A small protein binder for the DUF3997 domain-containing protein of Bacillus carboniphilus

A glutamate sits on a helix at one end of a largely uncharged patch on the target, a DUF3997 domain-containing protein from Bacillus carboniphilus. Beside it runs a strand with backbone groups available for pairing. A 72-residue minibinder was modelled against this site. All structures and effects of sequence changes described here came from computed predictions, and none was measured.

Target sequence: MKKLLMILTIPIFLTGCAGLGDYQADLGENYQIFRSSADNVKITYNNDTENNSSYQNVIPEKVIAVNYNENCIIAKQVGMKRNEENPNSEYEVPDETDQNHWIVEKSTTAAIGPLNEEEYNLKLDELNLDLELKSVESFR

Starting binder sequence: MEIIERPGFLPEIRLTVEGELDEAEEFFARLREAARRNFPVGNPVQLTVTFYLKKYGRLVTVTRFVEVQPPQ

Structure prediction before any mutation:
Amino acid sequence: MKKLLMILTIPIFLTGCAGLGDYQADLGENYQIFRSSADNVKITYNNDTENNSSYQNVIPEKVIAVNYNENCIIAKQVGMKRNEENPNSEYEVPDETDQNHWIVEKSTTAAIGPLNEEEYNLKLDELNLDLELKSVESFR
Amino acid sequence: MEIIERPGFLPEIRLTVEGELDEAEEFFARLREAARRNFPVGNPVQLTVTFYLKKYGRLVTVTRFVEVQPPQ
Repeated sequence: MKKLLMILTIPIFLTGCAGLGDYQADLGENYQIFRSSADNVKITYNNDTENNSSYQNVIPEKVIAVNYNENCIIAKQVGMKRNEENPNSEYEVPDETDQNHWIVEKSTTAAIGPLNEEEYNLKLDELNLDLELKSVESFR
Repeated sequence: MEIIERPGFLPEIRLTVEGELDEAEEFFARLREAARRNFPVGNPVQLTVTFYLKKYGRLVTVTRFVEVQPPQ
């Protein structure tokens, strides 16, 4: 009798239940959204080589909106500040008054930021980008 | 100019300048040369230029990930 089905399941679907809020989403060219907590959402770059793989932070937390095409990534990021309600905490909290924009050109790996709204719109026009930001959660 | 090496991260070469973003290629050329002098050809490195934009009174950072190139 052949042992056809000893171990049915090293199922990829078991990994899908880990971390209810945590996720990664691909943005192309080894860029990804990386969420490790509600306030820790960033853009990373995976610099893979044959012998080594390393992730680099490109856009710091807290990314709240993003979009991309084959050439570029655009993002909106809220800055972080010291927690005034718990001054003994080393964890920072979002600063809603510190709104920043970032643009990545994927072919050159160039990332520019933080940009204010005026600088960002000028750069979009310079790059002839017709992209609109979407909530980062829409890429989940 | 600073060279920063941390375990688990790419080596980084940082430069902070007062200038305008359209000068970035000149500064990146300097960082590529510094990378060539300090790391083997083919090594991945992070190059970072932070601009103090006097017109806006703000700092803006431009970062690139490159491989060390041989001399031209």

At the start, the binder's fourth strand lay along target residues Thr109 to Gly113, with binder Arg58 reaching the glutamate, Glu119, at one end and binder Phe65 resting near target Tyr45 at the other. A script chose edits to the binder, and each candidate was built on and compared with the working design, the best so far.

The first candidate changed arginine 64 to lysine, at a fourth-strand position that rested against target Ala110. The edit was strongly favored by the calculation and was kept. Lysine touched the same alanine and carried the same charge, so the contacts did not explain the gain. Its slimmer tip may have fitted more easily than arginine's broad guanidinium group.

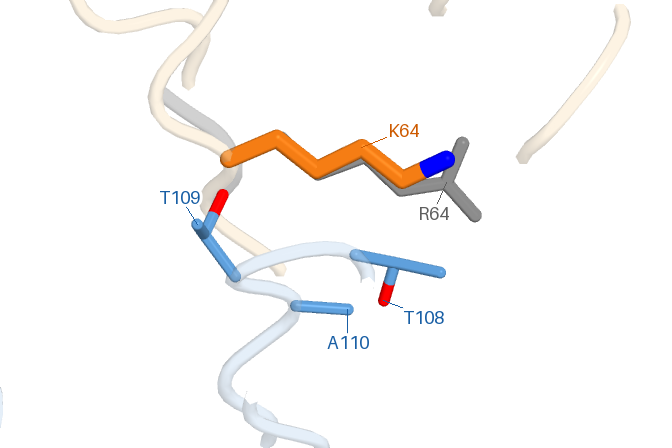
Arginine 64 to lysine near target Thr108, Thr109 and Ala110, with the old side chain gray, the new one orange and target residues blue. Here and below, any dashes link polar atoms that lie close in one sampled model; only those that persist from model to model count as bonds in the text.

Next came leucine 53 to glutamine, in the third strand, where leucine had no lasting contact with the target. The predicted effect was positive, and the edit joined the working design. Gln53 formed a hydrogen bond to target Glu119, which a hydrocarbon side chain cannot do, and this plausibly helped. Binder Tyr56 also settled against target Glu118, while binder Val60 lost contact with target Ile112.

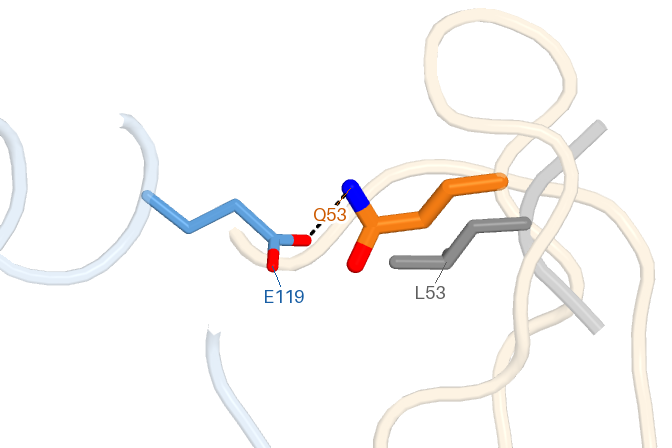
Leucine 53 to glutamine, with target Glu119.

The edit glycine 19 to glutamate fell in a loop, at a residue without a steady partner on the target. This candidate came out far behind in the prediction and had no reliable placement. The loop may have needed glycine's conformational freedom, or the added charge may have been unwelcome near an acidic part of the target.

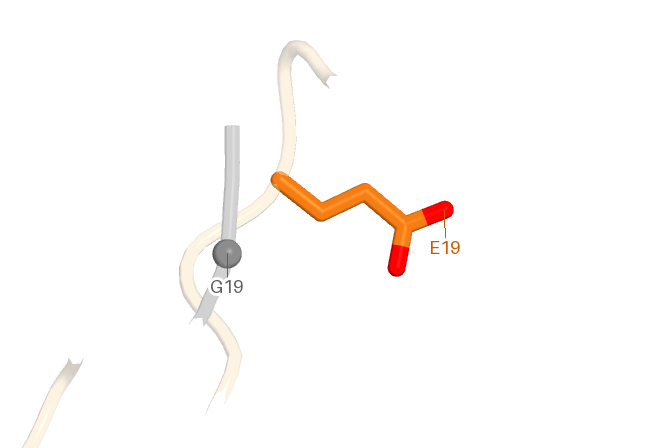
Glycine 19 to glutamate, overlaid on the earlier pose, with no target residue near enough to draw.

One candidate combined leucine 10 to asparagine, arginine 58 to tyrosine and phenylalanine 65 to histidine. Leu10, in a loop, had touched target Asn47 and Gln56, with a backbone hydrogen bond to the latter. Arg58 had made a salt bridge to target Glu119 and a hydrogen bond to the backbone of Pro114, and Phe65 had nestled against target Tyr45, Gln56, Val58 and Thr109. The set was predicted to impair binding severely, leaving the pose uncertain. Both ends of the interface had been altered, so no single edit could be blamed.

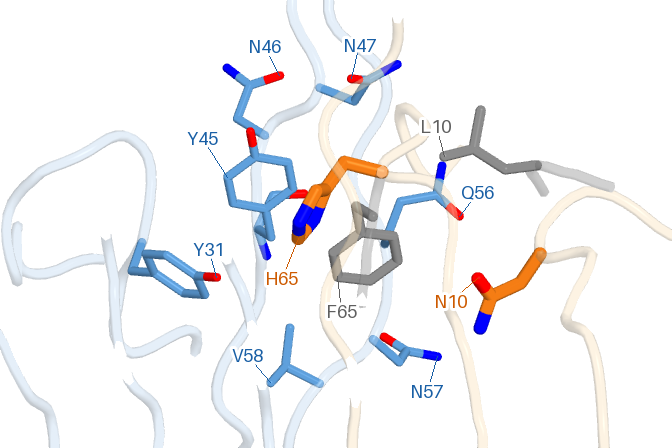
Phenylalanine 65 to histidine and leucine 10 to asparagine, overlaid on the earlier pose near target Tyr45, Asn47, Gln56 and Val58.

Asparagine 43 to glutamine lengthened a third-strand residue that made no regular contact with the target. The prediction was essentially unchanged, and the edit was not kept. Gln43 also stayed clear of the target, as might be expected of a conservative exchange outside the interface.

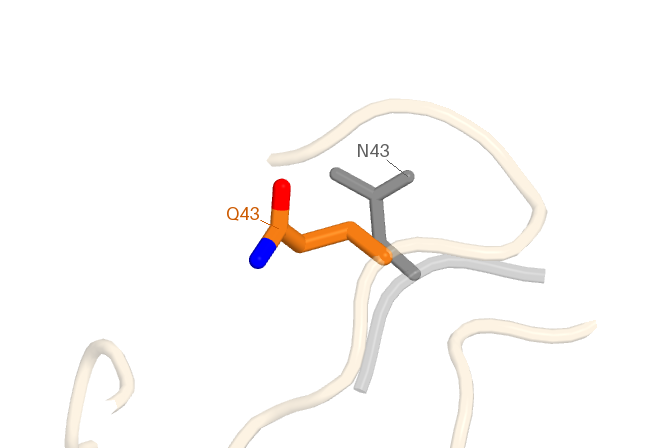
Asparagine 43 to glutamine, with no target residue in drawing range.

At the adjacent position, proline 44 to phenylalanine replaced a residue that only grazed target Asn47. The calculation strongly disfavored it. The new ring found no stable partner, and although binder Gln46 gained a hydrogen bond to target Gln56, binder Leu10 lost both its packing and its backbone bond there. Proline may have held a local shape that positioned the Leu10 loop.

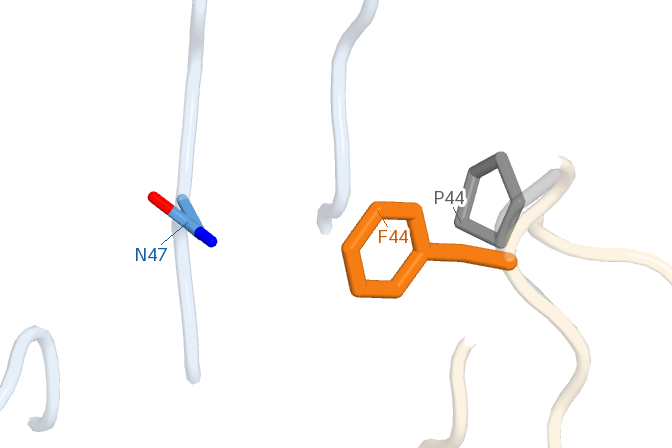
Proline 44 to phenylalanine, with target Asn47.

Threonine 50 to glutamate, tyrosine 56 to threonine and leucine 59 to arginine were tried together. Thr50, in the third strand, had no steady target contact, and Leu59, in the fourth, brushed target Pro114. The loop residue Tyr56 had leaned on target Glu118 and Glu119 and hydrogen-bonded to Glu118. This candidate came out ahead in the prediction, and all three edits were carried forward.

Glu50 and Thr56 stood clear of the target, Arg59 only brushed Pro114, and binder Lys55 lost a salt bridge to target Glu118. However, binder Arg58 gained packing against target Asn116, and binder Thr61 added a hydrogen bond to the backbone of target Gly113. Better seating of the fourth strand may have outweighed the losses, though the credit could not be divided among the edits.

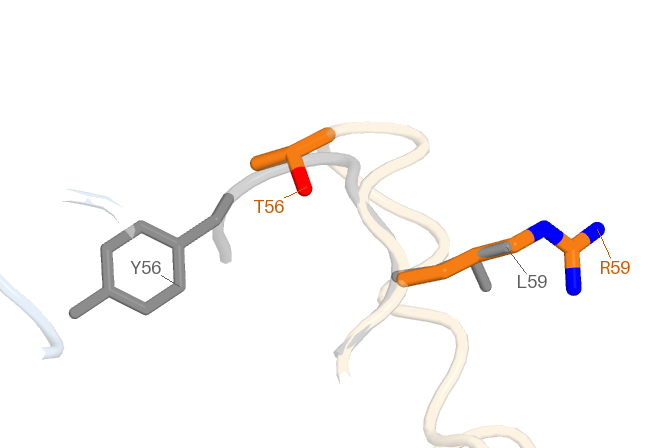
Tyrosine 56 to threonine and leucine 59 to arginine, with the old binder overlaid on the new pose and no target residue near enough to draw.

Lysine 64 to phenylalanine put an aromatic ring at the position lying against target Ala110. The predicted effect was strongly negative. Phe64 still touched Ala110 and also reached target Thr108, so more contact did not mean a better result. The site seemed to suit a narrow, flexible chain better than a rigid ring, and losing the charge may also have mattered.

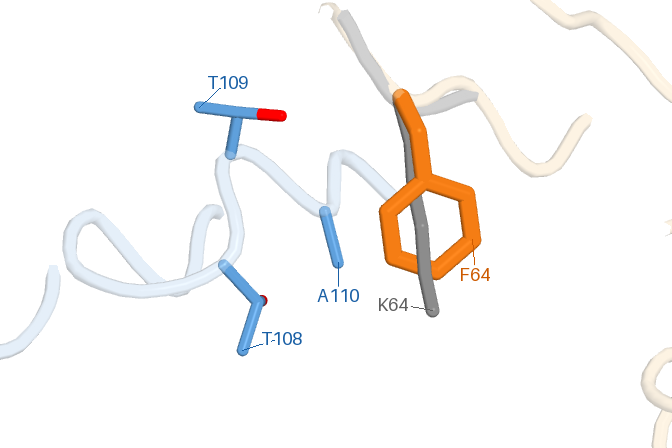
Lysine 64 to phenylalanine, with target Thr108, Thr109 and Ala110.

With phenylalanine 65 to leucine, a candidate altered the side chain that spanned target Tyr45, Gln56, Val58 and Thr109. It was disfavored by the calculation. Leu65 preserved the backbone hydrogen bond to Thr109, but its side chain packed only against Tyr45. Leucine is hydrophobic too, but it apparently lacked the reach and flat face needed to cover this patch.

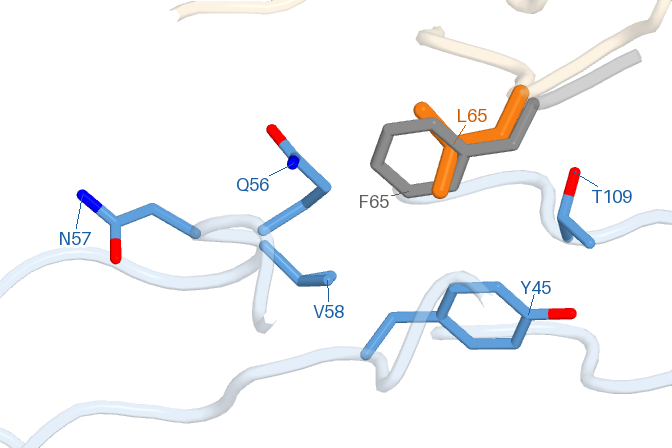
Phenylalanine 65 to leucine, with target Tyr45, Gln56, Asn57, Val58 and Thr109.

Arginine 58 to phenylalanine replaced the residue that engaged target Glu119, Asn116 and the backbone of Pro114. The candidate fell far behind in the prediction, and no dependable pose emerged. A phenyl ring can supply neither a salt bridge nor a side-chain hydrogen bond, which probably cost this end of the strand its anchor. The earlier candidate with tyrosine here was consistent with that reading.

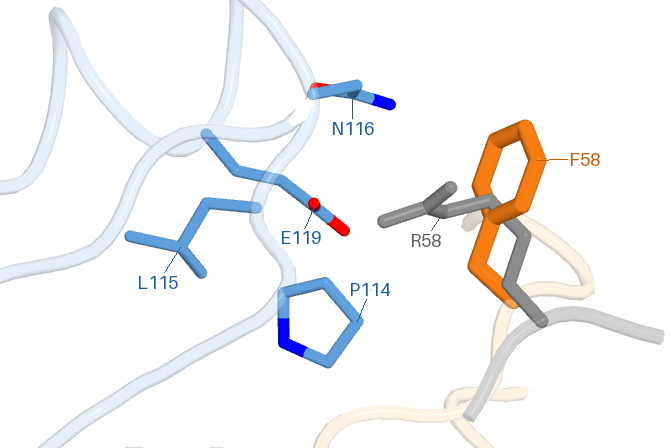
Arginine 58 to phenylalanine, overlaid on the earlier pose beside target Pro114, Leu115, Asn116 and Glu119.

Another candidate joined phenylalanine 9 to alanine, arginine 59 to asparagine and valine 60 to isoleucine. The loop residue Phe9 had skimmed target Tyr55, Gln56 and Asn57, Arg59 had brushed target Pro114, and Val60 had rested on target Gly113 and Leu115. The calculation found little difference, so the working design stood. Ala9 and Asn59 made only glancing contacts, while Ile60 retained Leu115 but not Gly113. Unless opposing effects cancelled, the side chains at 9 and 59 contributed little and isoleucine was an adequate substitute for valine.

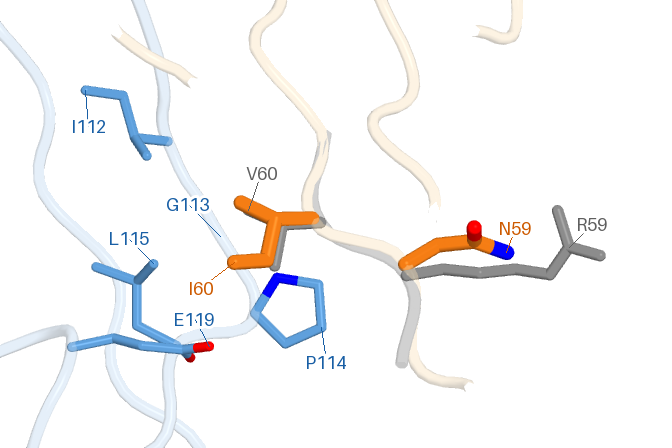
Valine 60 to isoleucine and arginine 59 to asparagine, with target Ile112 through Leu115 and Glu119.

Leucine 21 to phenylalanine was then combined with arginine 59 to alanine and valine 60 to phenylalanine. Leu21 had packed from its loop onto target Ile112, while Arg59 lay lightly against target Pro114 and Val60 against Gly113 and Leu115. Together the edits were predicted to impair binding greatly. Phe21 only grazed target Ile112 and Lys123, Ala59 brushed Pro114, and Phe60 kept only Leu115. Binder Arg58 also lost its hydrogen bond to Pro114. The larger rings may have crowded this region, although neither was tested alone.

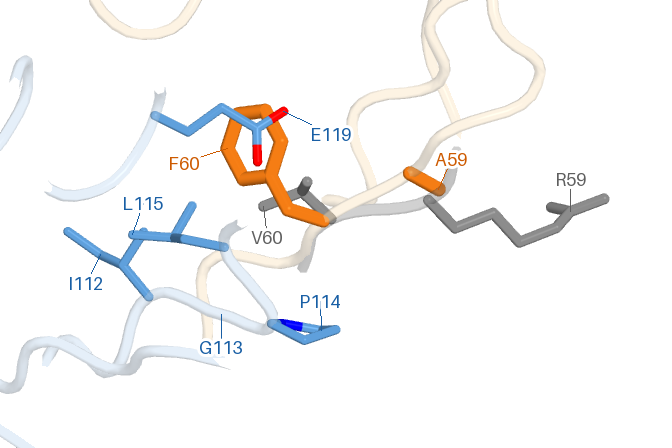
Valine 60 to phenylalanine and arginine 59 to alanine, with target Ile112 through Leu115 and Glu119.

A further candidate carried glycine 8 to glutamine, threonine 63 to leucine and phenylalanine 65 to leucine. Gly8 had lain loosely by target Ser54, Tyr55 and Gln56, Thr63 had paired backbones with target Ala111, and Phe65 had covered the Tyr45 patch. The combination was heavily disfavored by the calculation. The binder shifted, with Gln8 touching target Ser54 and Leu63 adding packing on Ala111. Leu65 missed target Val58, and binder Thr61 lost its extra bond to target Gly113. Leu65 alone had carried a smaller penalty, suggesting that the other edits added to it.

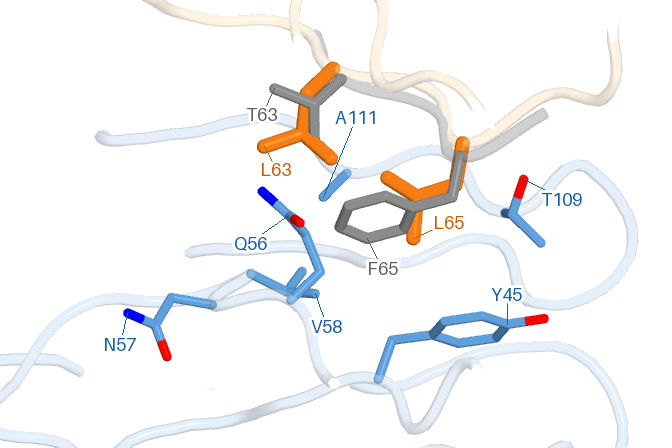
Phenylalanine 65 to leucine and threonine 63 to leucine, with target Tyr45, Gln56, Val58, Thr109 and Ala111.

Lysine 64 to histidine returned to the contact with target Ala110. Its predicted effect was negative and large, even though His64 kept that contact and added a hydrogen bond to the backbone of target Thr108. The contacts did not account for the loss. Since lysine had now outranked arginine, phenylalanine and histidine, a slender chain without a broad, flat end seemed the best fit.

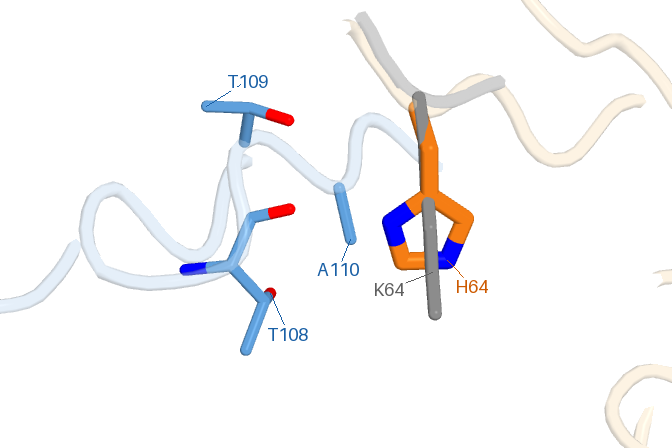
Lysine 64 to histidine, with target Thr108, Thr109 and Ala110.

Threonine 61 to tyrosine changed a fourth-strand residue that paired backbones with target Gly113 and made an additional hydrogen bond to it. The candidate came out about level in the prediction and was set aside. Tyr61 kept the pairing and traded the extra bond for packing on target Pro114. Binder Arg58 lost contact with target Asn116, and binder Glu20 approached the like-charged target Glu119, so gains and losses may have balanced.

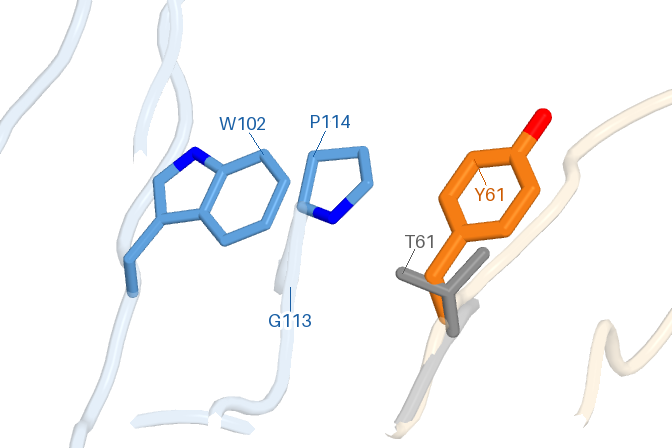
Threonine 61 to tyrosine, with target Trp102, Gly113 and Pro114.

Glycine 8 to serine added a small side chain to the loop residue that skirted target Ser54, Tyr55 and Gln56. The edit was predicted to impair binding. Ser8 paired backbones with Tyr55 and hydrogen-bonded to Gln56, but binder Leu10 lost its own backbone bond to Gln56. As with glutamine here earlier, a side chain may have disturbed a loop arrangement that glycine allowed.

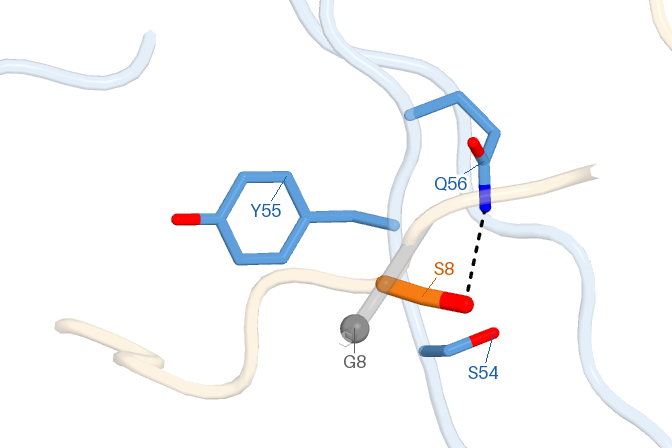
Glycine 8 to serine, with target Ser54, Tyr55 and Gln56.

Phenylalanine 9 to leucine, valine 60 to isoleucine and valine 62 to aspartate made up another candidate. Phe9 had only skimmed target Tyr55 through Asn57, Val60 had touched target Gly113 and Leu115, and Val62 had packed against target Ile112. The calculation strongly disfavored the set and could not place the binder with confidence. Aspartate was the likeliest cause, since it brought a charge to a hydrophobic contact, whereas Ile60 and a different replacement at 9 had been tolerated together. It was not tested separately.

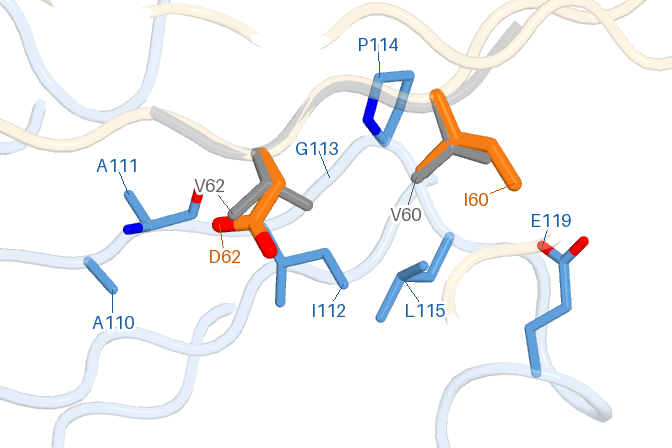
Valine 60 to isoleucine and valine 62 to aspartate, overlaid on the earlier pose beside target Ala110 through Leu115 and Glu119.

Threonine 61 to glutamine revisited the residue bonded to the backbone of target Gly113. The predicted effect was negligible, and threonine stayed. Gln61 lost the additional hydrogen bond but maintained the strand pairing. Taken with the tyrosine result, this suggested that the position worked mainly through its backbone.

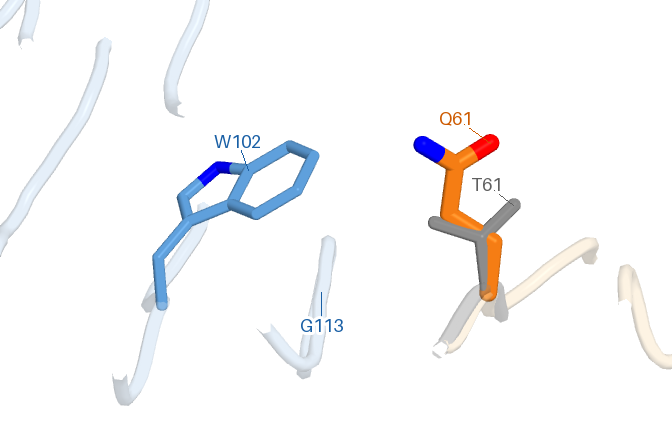
Threonine 61 to glutamine, with target Trp102 and Gly113.

The best design overall carried Glu50, Gln53, Thr56, Arg59 and Lys64. It came out far ahead of the start in the prediction, with a confidently modelled interface, although the bond from Gln53 to target Glu119 was no longer among its steady contacts.

Final binder sequence: MEIIERPGFLPEIRLTVEGELDEAEEFFARLREAARRNFPVGNPVQLTVEFYQKKTGRRVTVTKFVEVQPPQ

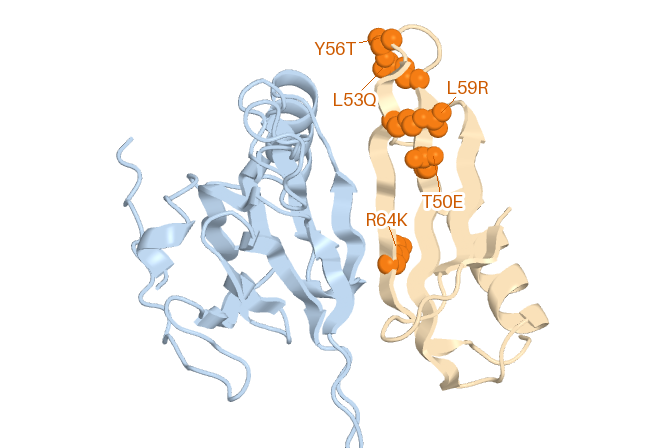
The final complex, with the target pale blue, the binder pale orange and side chains that differ from the start as orange spheres.

For this target, the predictions favor a binder strand that bonds through its backbone to target Thr109, Ala111 and Gly113 and is anchored at both ends. At one end they favor arginine at binder position 58, meeting target Glu119 and the backbone of Pro114. At the other they favor phenylalanine at 65, covering target Tyr45, Gln56, Val58 and Thr109, with lysine at 64 over target Ala110. Modest aliphatic side chains at binder positions 21, 60 and 62 appear to suit target Ile112 and Leu115, while 59 and 61 seem more permissive. The predictions also favor keeping binder Leu10 against target Gln56, along with Gly8, Gly19 and Pro44, which may preserve the binder's local shape.

They disfavor aromatic rings at binder positions 58 and 64 and shrinking 65 to leucine. Less certainly, because the evidence came from combined edits, they disfavor bulky rings at 21 and 60 and a negative charge at 62. Added contacts often accompanied a worse prediction, so the results favor preserving the existing fit over simply making more of them.